# Designing a Minibinder against a CENP-V/GFA Domain Protein

The site considered here poses a mixed chemical problem. Exposed aromatic rings, prolines and aliphatic side chains call for a greasy partner, yet acidic and basic residues lie among them, and each charge asks for its opposite or at least for no conflict. A binder must bury the first group without mishandling the second. The target is the CENP-V/GFA domain-containing protein from Sordariomycetes, and the binder is a 70-residue minibinder. All structures and all effects on binding described below are computed by prediction models; none is measured in a laboratory.

Target sequence: MRSHIETSSVPQPVVFRGALPDPTGDNTKLYTGGCDCGSVQVALRTKPLSEVEVKEDNCSICIRTGTIGVYPHKSQVSLVGKDKTQEYQFGRKFNGSPFCRACGVHCFGNLYGPPKDLIARLPKAKQEFVRKQLEIQPLNIRVLDDVEWDEIDIKWSNEGTEGYAVSK

Starting binder sequence: QSRRERRRLRRVRRRAKRLMRLLFRHGVMNSFDRYMYVAIIEGLNADEAEEFFEDFVEEFADELEEIRRR

Folding the sequences together gives this model.
Amino acid sequence: MRSHIETSSVPQPVVFRGALPDPTGDNTKLYTGGCDCGSVQVALRTKPLSEVEVKEDNCSICIRTGTIGVYPHKSQVSLVGKDKTQEYQFGRKFNGSPFCRACGVHCFGNLYGPPKDLIARLPKAKQEFVRKQLEIQPLNIRVLDDVEWDEIDIKWSNEGTEGYAVSK
Amino acid sequence: QSRRERRRLRRVRRRAKRLMRLLFRHGVMNSFDRYMYVAIIEGLNADEAEEFFEDFVEEFADELEEIRRR
Repeated sequence: MRSHIETSSVPQPVVFRGALPDPTGDNTKLYTGGCDCGSVQVALRTKPLSEVEVKEDNCSICIRTGTIGVYPHKSQVSLVGKDKTQEYQFGRKFNGSPFCRACGVHCFGNLYGPPKDLIARLPKAKQEFVRKQLEIQPLNIRVLDDVEWDEIDIKWSNEGTEGYAVSK
Repeated sequence: QSRRERRRLRRVRRRAKRLMRLLFRHGVMNSFDRYMYVAIIEGLNADEAEEFFEDFVEEFADELEEIRRR
């Protein structure tokens, strides 16, 4: 089997330093990765990426960072080095785009959601919807090691008109 | 009456979605934000949707005015 791209140029392979996410069912795979300098690390447990929704979102920040996203539940993810990031916040701080303070790599997103005052005026069912959506931990799969790139069906996301699935 | 209520709901949803798209195109919202706001209003009845729209416009009034000045 030939790889199209050689990966030997990475200075240090990721050896994940944190607690790994627990398995959540049959046919789950562990992915690890991180920023270029190693300060920020991610671990993700999910079905093979060929079997989950992977998106290339067309929003401004997503395009400019080159993000290819997955949207697991936060219980499927472990993050190391969040304190080594600096965060770009845009709009009214509904989201944050953190990046490694040392090497600039964007590994994950931070979700903050709508203003609390606006949420509080919604029916309880919609407040619960918002709470549930904020349990998603966006990840940039470009930072993961050993991704099955040729087996992934990357979906183009158009202006947020499609939902974000919370993986098991 | 039921027909009138359905027309009110369609009108407020259309207006809100138009503003949400505008905020998205000017970088105020990302795709996740826009999805969440659209999903909220799609689940509201006419009275709730009109209240939500008024709150939404008030919340983003500064951003909307900024866009108009361009």

In the starting model, helix 2 of the binder supplies most of the contact. Binder F32 lies against target L111, Q133, I136 and Y164, while binder I40 meets target L122, F129 and V130. Binder R21, R25 and R34 face target E159, and binder D55 and E63, on helix 3, pair with target R121 and R92. Each design below is compared with the template, meaning the best design so far.

## 1. Y35->W and F60->Y

Two changes are made to the binder: Y35->W in helix 2 and F60->Y in helix 3. The predicted outcome for binding is an improvement, and both are carried forward. Y35 packs on target G163 and Y164; W35 instead reaches F129 and Q133. Y60 only grazes F94, which F60 had packed against, while binder M36 gains F94. The larger indole probably suits the surface near F129, though the two replacements are not separated.

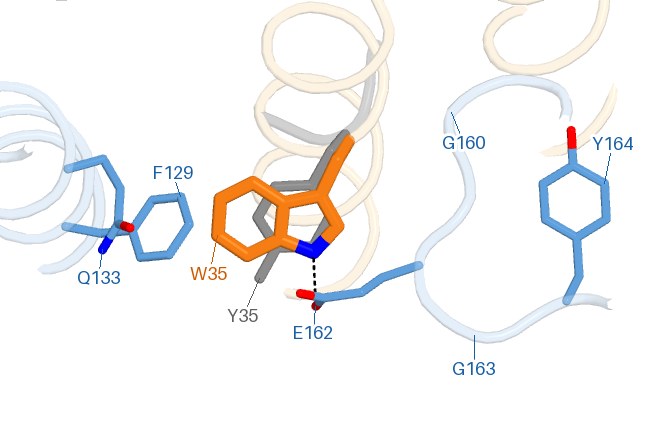
Close-up of Y35->W near target F129, Q133, G160, E162, G163 and Y164, with the old side chain gray, the new one orange and the target blue. Each close-up shows one of several predicted models, with close polar atoms joined by dashes; the description keeps to bonds found in a majority of the models.

## 2. R21->A and Y37->W

R21->A in helix 1 and Y37->W in helix 2 — predicted call: worse. The template stays unchanged. R21 forms a salt bridge with target E159, and A21 has no lasting contact. W37 keeps Y37's contacts with F94, P114 and L118 and adds I119. The lost charge pairing is the likelier cause, since the tryptophan gives up no contact of its own.

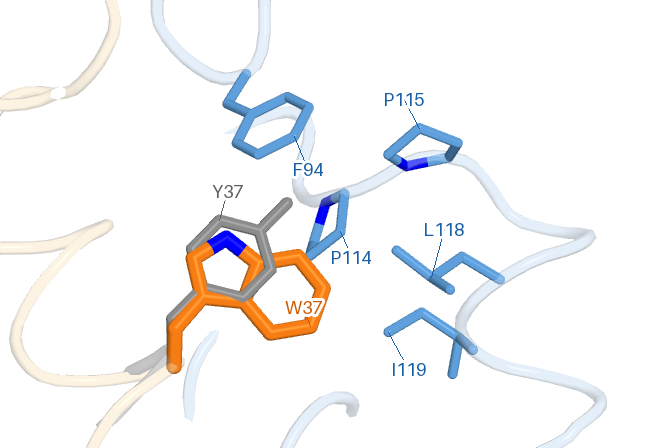
Close-up of Y37->W beside target F94, P114, P115, L118 and I119.

## 3. G43->S, D55->E and E63->Q

After G43->S at the end of helix 2, and D55->E and E63->Q in helix 3, the binder is predicted to show a large loss in affinity relative to the template, which is retained. In the template, D55 and E63 hold salt bridges with target R121 and R92, and G43 lies near K126. The model finds no dependable placement for the new binder, so its contacts cannot be read. Q63 lacks the charge to pair with R92, which may contribute.

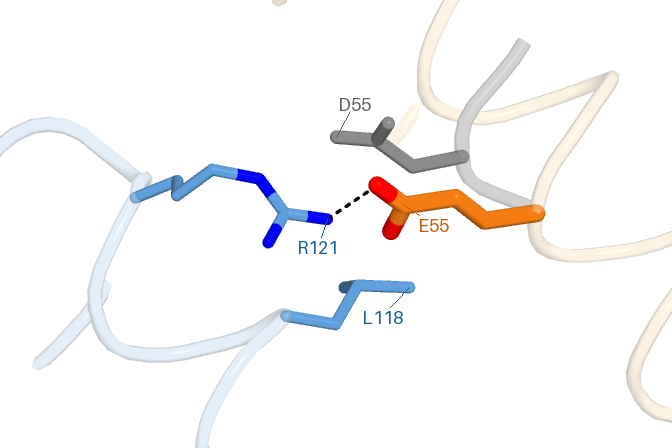
Close-up of D55->E beside target L118 and R121.

## 4. M29->R and E59->Q

With M29->R in the loop before helix 2 and E59->Q in helix 3, binding comes out far weaker than for the template in the prediction, and neither is kept. M29 merely grazes target F90, and E59 packs on P115. Again the model cannot place the variant reliably. The contacts at stake are too modest to explain so large a fall.

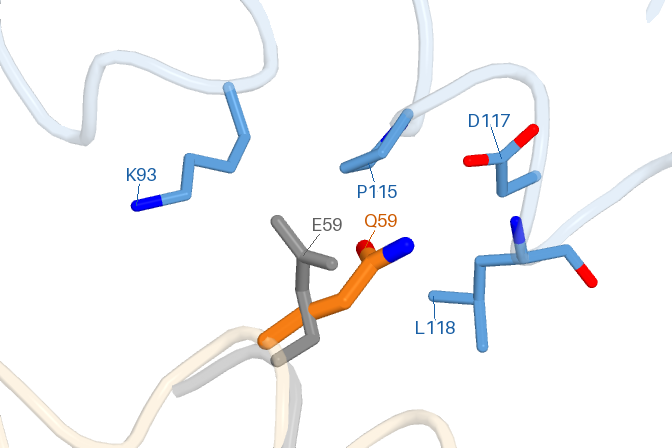
Close-up of E59->Q, laid onto the earlier design's pose, near target K93, P115, D117 and L118.

## 5. F24->N, D33->Q and E59->W

Three changes are made to the binder: F24->N in helix 1, D33->Q in helix 2 and E59->W in helix 3. The predicted outcome for binding is essentially no change, and the template stands. F24 packs on target C59 and E159, whereas N24 only skims N158. Q33 keeps its contacts with F94 and N95. W59 stays on P115 and adds packing and a backbone hydrogen bond to R92. The larger ring at position 59 may offset the loss of the one at 24.

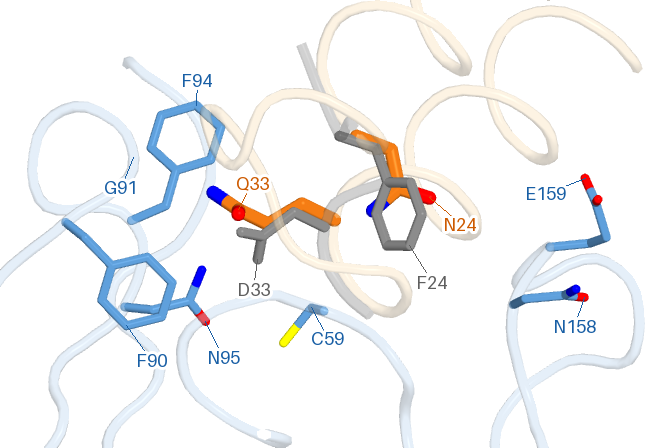
Close-up of D33->Q and F24->N near target C59, F90, G91, F94, N95, N158 and E159.

## 6. R21->V, S31->K and L44->R

R21->V in helix 1, S31->K in helix 2 and L44->R in the loop after it — predicted call: much worse. The template is unchanged. R21 pairs with target E159, S31 sits on D57 and L44 packs on P123. The variant has no trustworthy pose, so no new contact can be assigned. One plausible factor is that valine cannot answer the charge of E159.

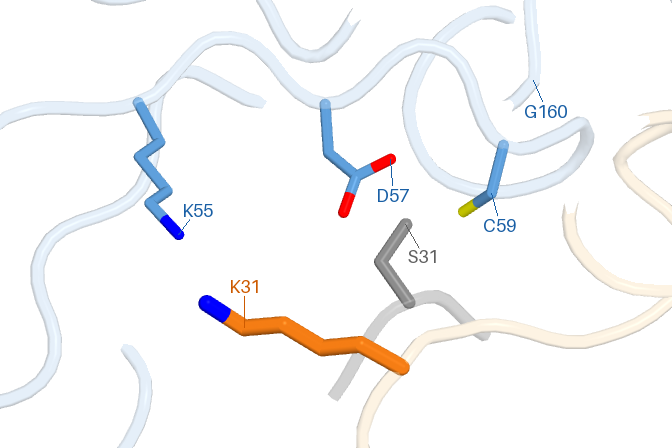
Close-up of S31->K near target K55, D57, C59 and G160.

## 7. R21->Q, D33->E and E63->D

After R21->Q, D33->E and E63->D, in helices 1, 2 and 3, the binder is predicted to show a large loss in affinity relative to the template, which remains in place. Q21 gives up the salt bridge with target E159 and only brushes T161. E33 still packs on F94 but bonds to its backbone rather than to N95. D63 keeps the salt bridge with R92. Elsewhere, F32 loses I136 and W35 loses F129. The missing charge at position 21 probably contributes.

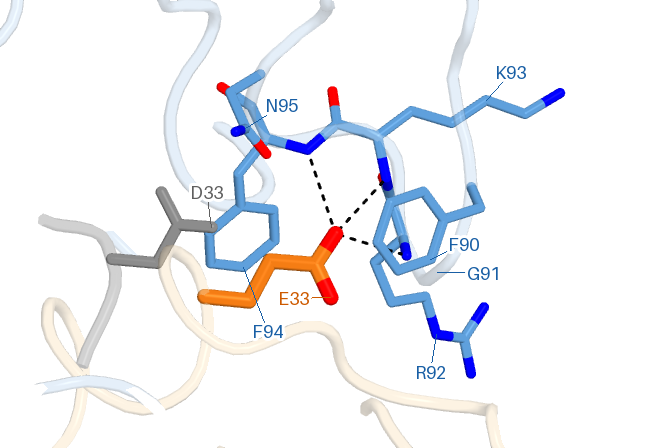
Close-up of D33->E near target F90, G91, R92, K93, F94 and N95.

## 8. D33->T, R34->E and F52->M

With D33->T and R34->E in helix 2 and F52->M in helix 3, binding comes out far weaker than for the template in the prediction, and all three are dropped. R34 pairs with target E159; E34 finds no stable partner. T33 keeps the hydrogen bond to N95 but loses F94, and M52 leaves L118 and L122. The binder also shifts on the surface. Placing a negative charge near E159 likely brings repulsion where there was attraction.

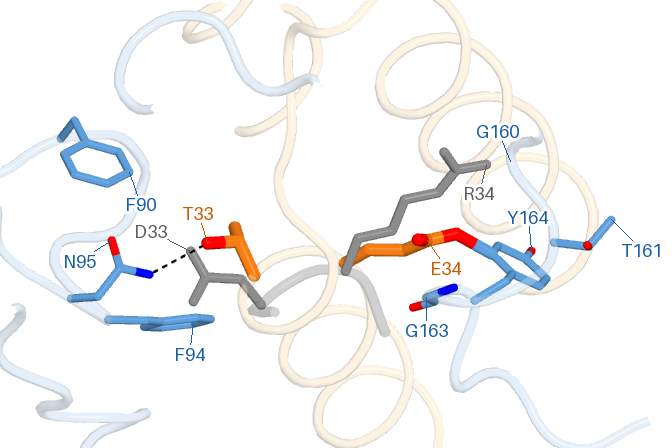
Close-up of R34->E and D33->T near target F90, F94, N95, G160, T161, G163 and Y164.

## 9. R21->S, D33->R and I40->L

Three changes are made to the binder: R21->S in helix 1, and D33->R and I40->L in helix 2. The predicted outcome for binding is a large decline, and the template is kept. S21 makes no lasting contact with target E159, and R33 trades F94 and N95 for F90. I40 packs on L122, F129 and V130, whereas L40 lands on F94 and L118. The whole pose moves, so the contacts do not show which replacement is responsible.

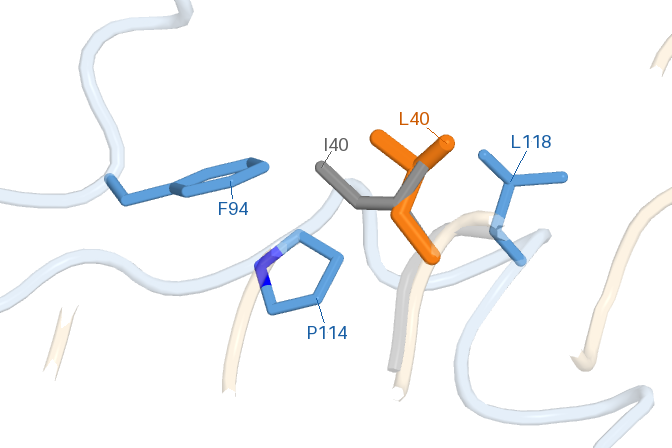
Close-up of I40->L near target F94, P114 and L118, with the old binder laid onto the new pose.

## 10. V28->N, Y37->L and E63->D

V28->N in the loop before helix 2, Y37->L in helix 2 and E63->D in helix 3 — predicted call: worse. The template holds. N28 loses the backbone-to-backbone hydrogen bond with target G91. L37 keeps F94 but loses P114 and L118, and D63 only skims R92. Leucine offers less surface than tyrosine, which may explain the thinner packing at 37.

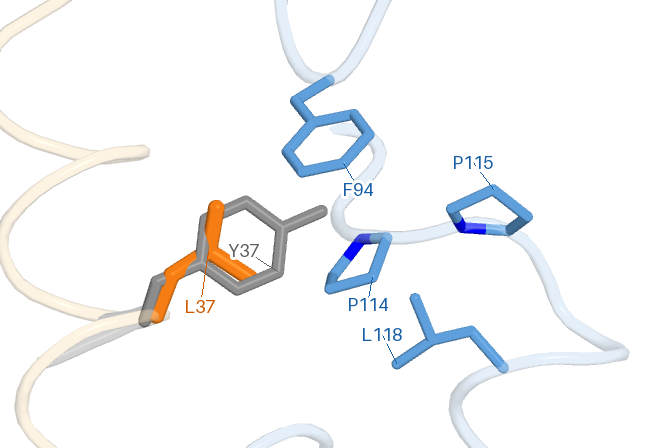
Close-up of Y37->L beside target F94, P114, P115 and L118.

## 11. D33->A, E59->R and E63->D

After D33->A in helix 2, and E59->R and E63->D in helix 3, the binder is predicted to show a gain in affinity over the template, and all three are carried forward. A33 loses the hydrogen bond to target N95 but still packs on F94. R59 stays on P115 and adds a salt bridge with D117, while D63 keeps the one with R92. Y60 also gains a hydrogen bond to the backbone of G91. Swapping a negative for a positive charge near D117 is the most natural explanation.

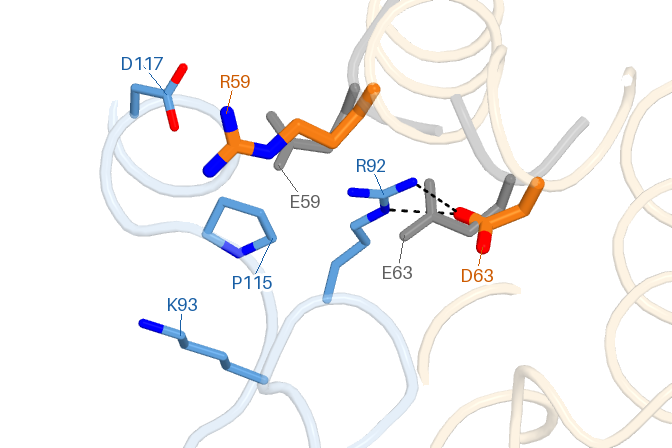
Close-up of E59->R and E63->D near target R92, K93, P115 and D117.

## 12. F24->Y, N30->D and S31->G

With F24->Y in helix 1, N30->D in the loop and S31->G at the start of helix 2, binding comes out stronger than for the template in the prediction, and all three join it. Y24 still packs on target C59 and E159, and gains hydrogen bonds to D57 and to the backbone of C59. D30 keeps C59 and F90 and bonds to N95. G31 meets D57 through its backbone. Tyrosine probably helps by keeping the ring while adding a polar group.

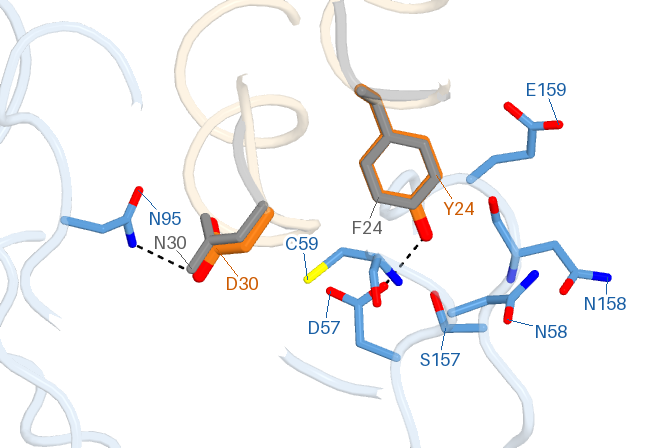
Close-up of F24->Y and N30->D near target D57, N58, C59, N95, S157, N158 and E159.

## 13. M29->L, A39->E and R68->A

Three changes are made to the binder: M29->L in the loop, A39->E in helix 2 and R68->A in helix 3. The predicted outcome for binding is practically no change, and the template stays. L29 grazes target C59 and F90 as M29 does. E39 keeps the backbone hydrogen bond to K126 and the packing on F129. Position 68 touches nothing in either version. The near-identical local contacts fit the result.

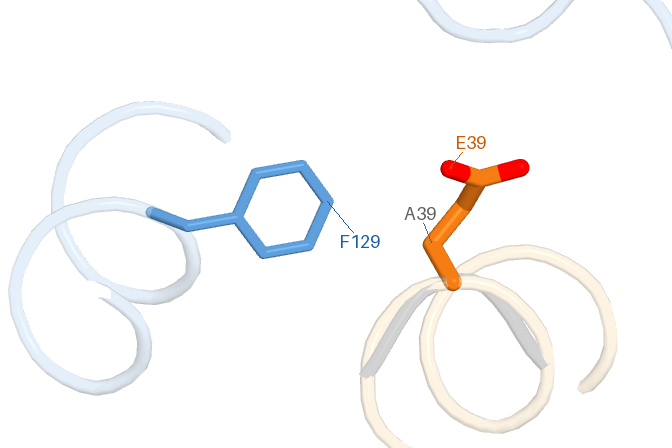
Close-up of A39->E beside target F129.

## 14. D30->N, F32->R and R34->L

D30->N in the loop, with F32->R and R34->L in helix 2 — predicted call: much worse. The template is unchanged. F32 fills a patch formed by target F94, L111, Q133, I136 and Y164, and R34 pairs with E159. No reliable pose emerges for the variant. A charged arginine is a poor replacement for a phenylalanine in so greasy a patch, although the loss of R34 may matter too.

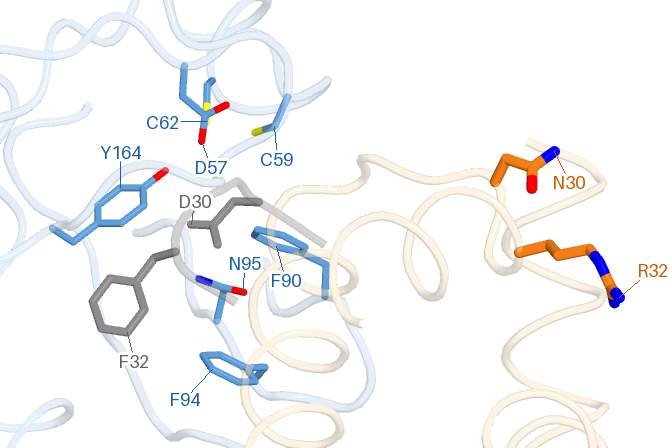
Close-up of F32->R and D30->N, laid onto the earlier design's pose, near target D57, C59, C62, F90, F94, N95 and Y164.

## 15. Y37->V, G43->E and Y60->H

After Y37->V and G43->E in helix 2 and Y60->H in helix 3, the binder is predicted to show a large loss in affinity relative to the template, which is retained. V37 keeps target F94 but loses P114, and H60 only skims R92. E43 gains a backbone hydrogen bond to K126 and packing on F129. Away from these sites, F32 loses F94 and Q133. The small valine probably leaves the proline uncovered.

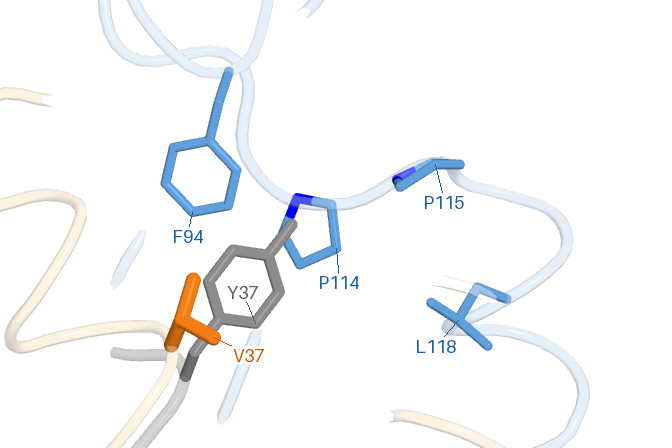
Close-up of Y37->V beside target F94, P114, P115 and L118.

## 16. R21->K, F32->L and E51->K

With R21->K in helix 1, F32->L in helix 2 and E51->K in helix 3, binding comes out about equal to the template in the prediction, and none is adopted. L32 keeps target L111, I136 and Y164, gains Y71, and loses F94 and Q133. K21 skims E159 just as R21 does in this template, and K51 drops a slight contact with R121. Leucine is still hydrophobic, which may be why the patch tolerates it.

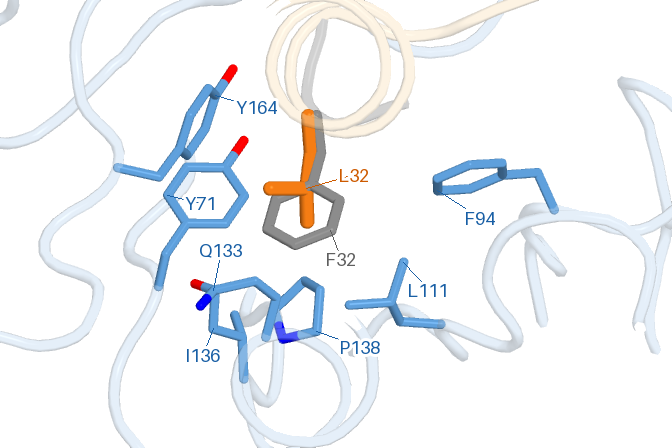
Close-up of F32->L near target Y71, F94, L111, Q133, I136, P138 and Y164.

## 17. A16->L and F32->R

Two changes are made to the binder: A16->L in helix 1 and F32->R in helix 2. The predicted outcome for binding is a large decline, and the template stays. Position 16 touches nothing in either version. R32 packs on target Y71 and bonds to Q133, but loses F94, L111, I136 and Y164. The likely reason is that a charged side chain cannot replace the buried hydrophobic contact.

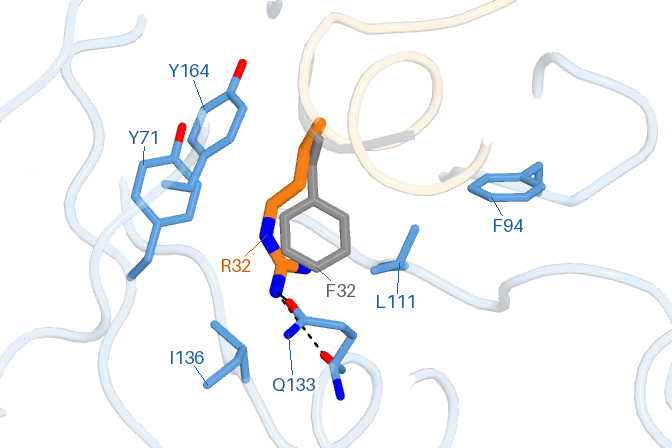
Close-up of F32->R near target Y71, F94, L111, Q133, I136 and Y164.

## The final design and what the site wants

The best design is therefore the template formed by Y35->W, F60->Y, D33->A, E59->R, E63->D, F24->Y, N30->D and S31->G. It is predicted to bind far better than the starting binder.

Final binder sequence: QSRRERRRLRRVRRRAKRLMRLLYRHGVMDGFARWMYVAIIEGLNADEAEEFFEDFVERYADDLEEIRRR

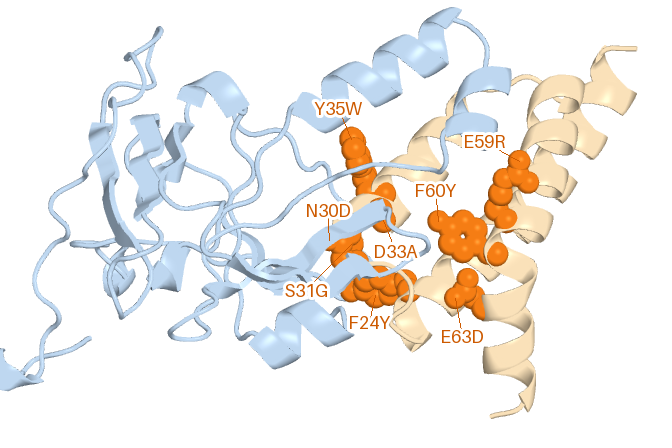
The whole final complex, with the target pale blue, the binder pale orange and the side chains that differ from the start shown as orange spheres.

The predictions favor a hydrophobic core on helix 2 of the binder. Position 32 carries much of it: phenylalanine serves best, leucine appears tolerable, and arginine accompanies a large loss both times it is tried. Position 35 favors tryptophan against target F129 and Q133. Tyrosine at 37 covers F94 and P114; tryptophan, leucine and valine all appear in weaker designs, though always with other replacements.

Around this core, charge should be matched. Arginine at 34 answers target E159, and both designs that remove it fall sharply. Arginine at 59 suits D117, and aspartate at 55 and 63 can pair with R121 and R92. At position 21, uncharged replacements appear only in weaker designs, while lysine coincides with no change. At the edge near D57 and C59, tyrosine at 24 combines a ring with hydrogen bonding, beside aspartate at 30 and glycine at 31.

What the predictions advise against is a charge in the greasy patch around position 32, or an acid facing E159. Because most replacements were made together, the advice for single positions remains provisional.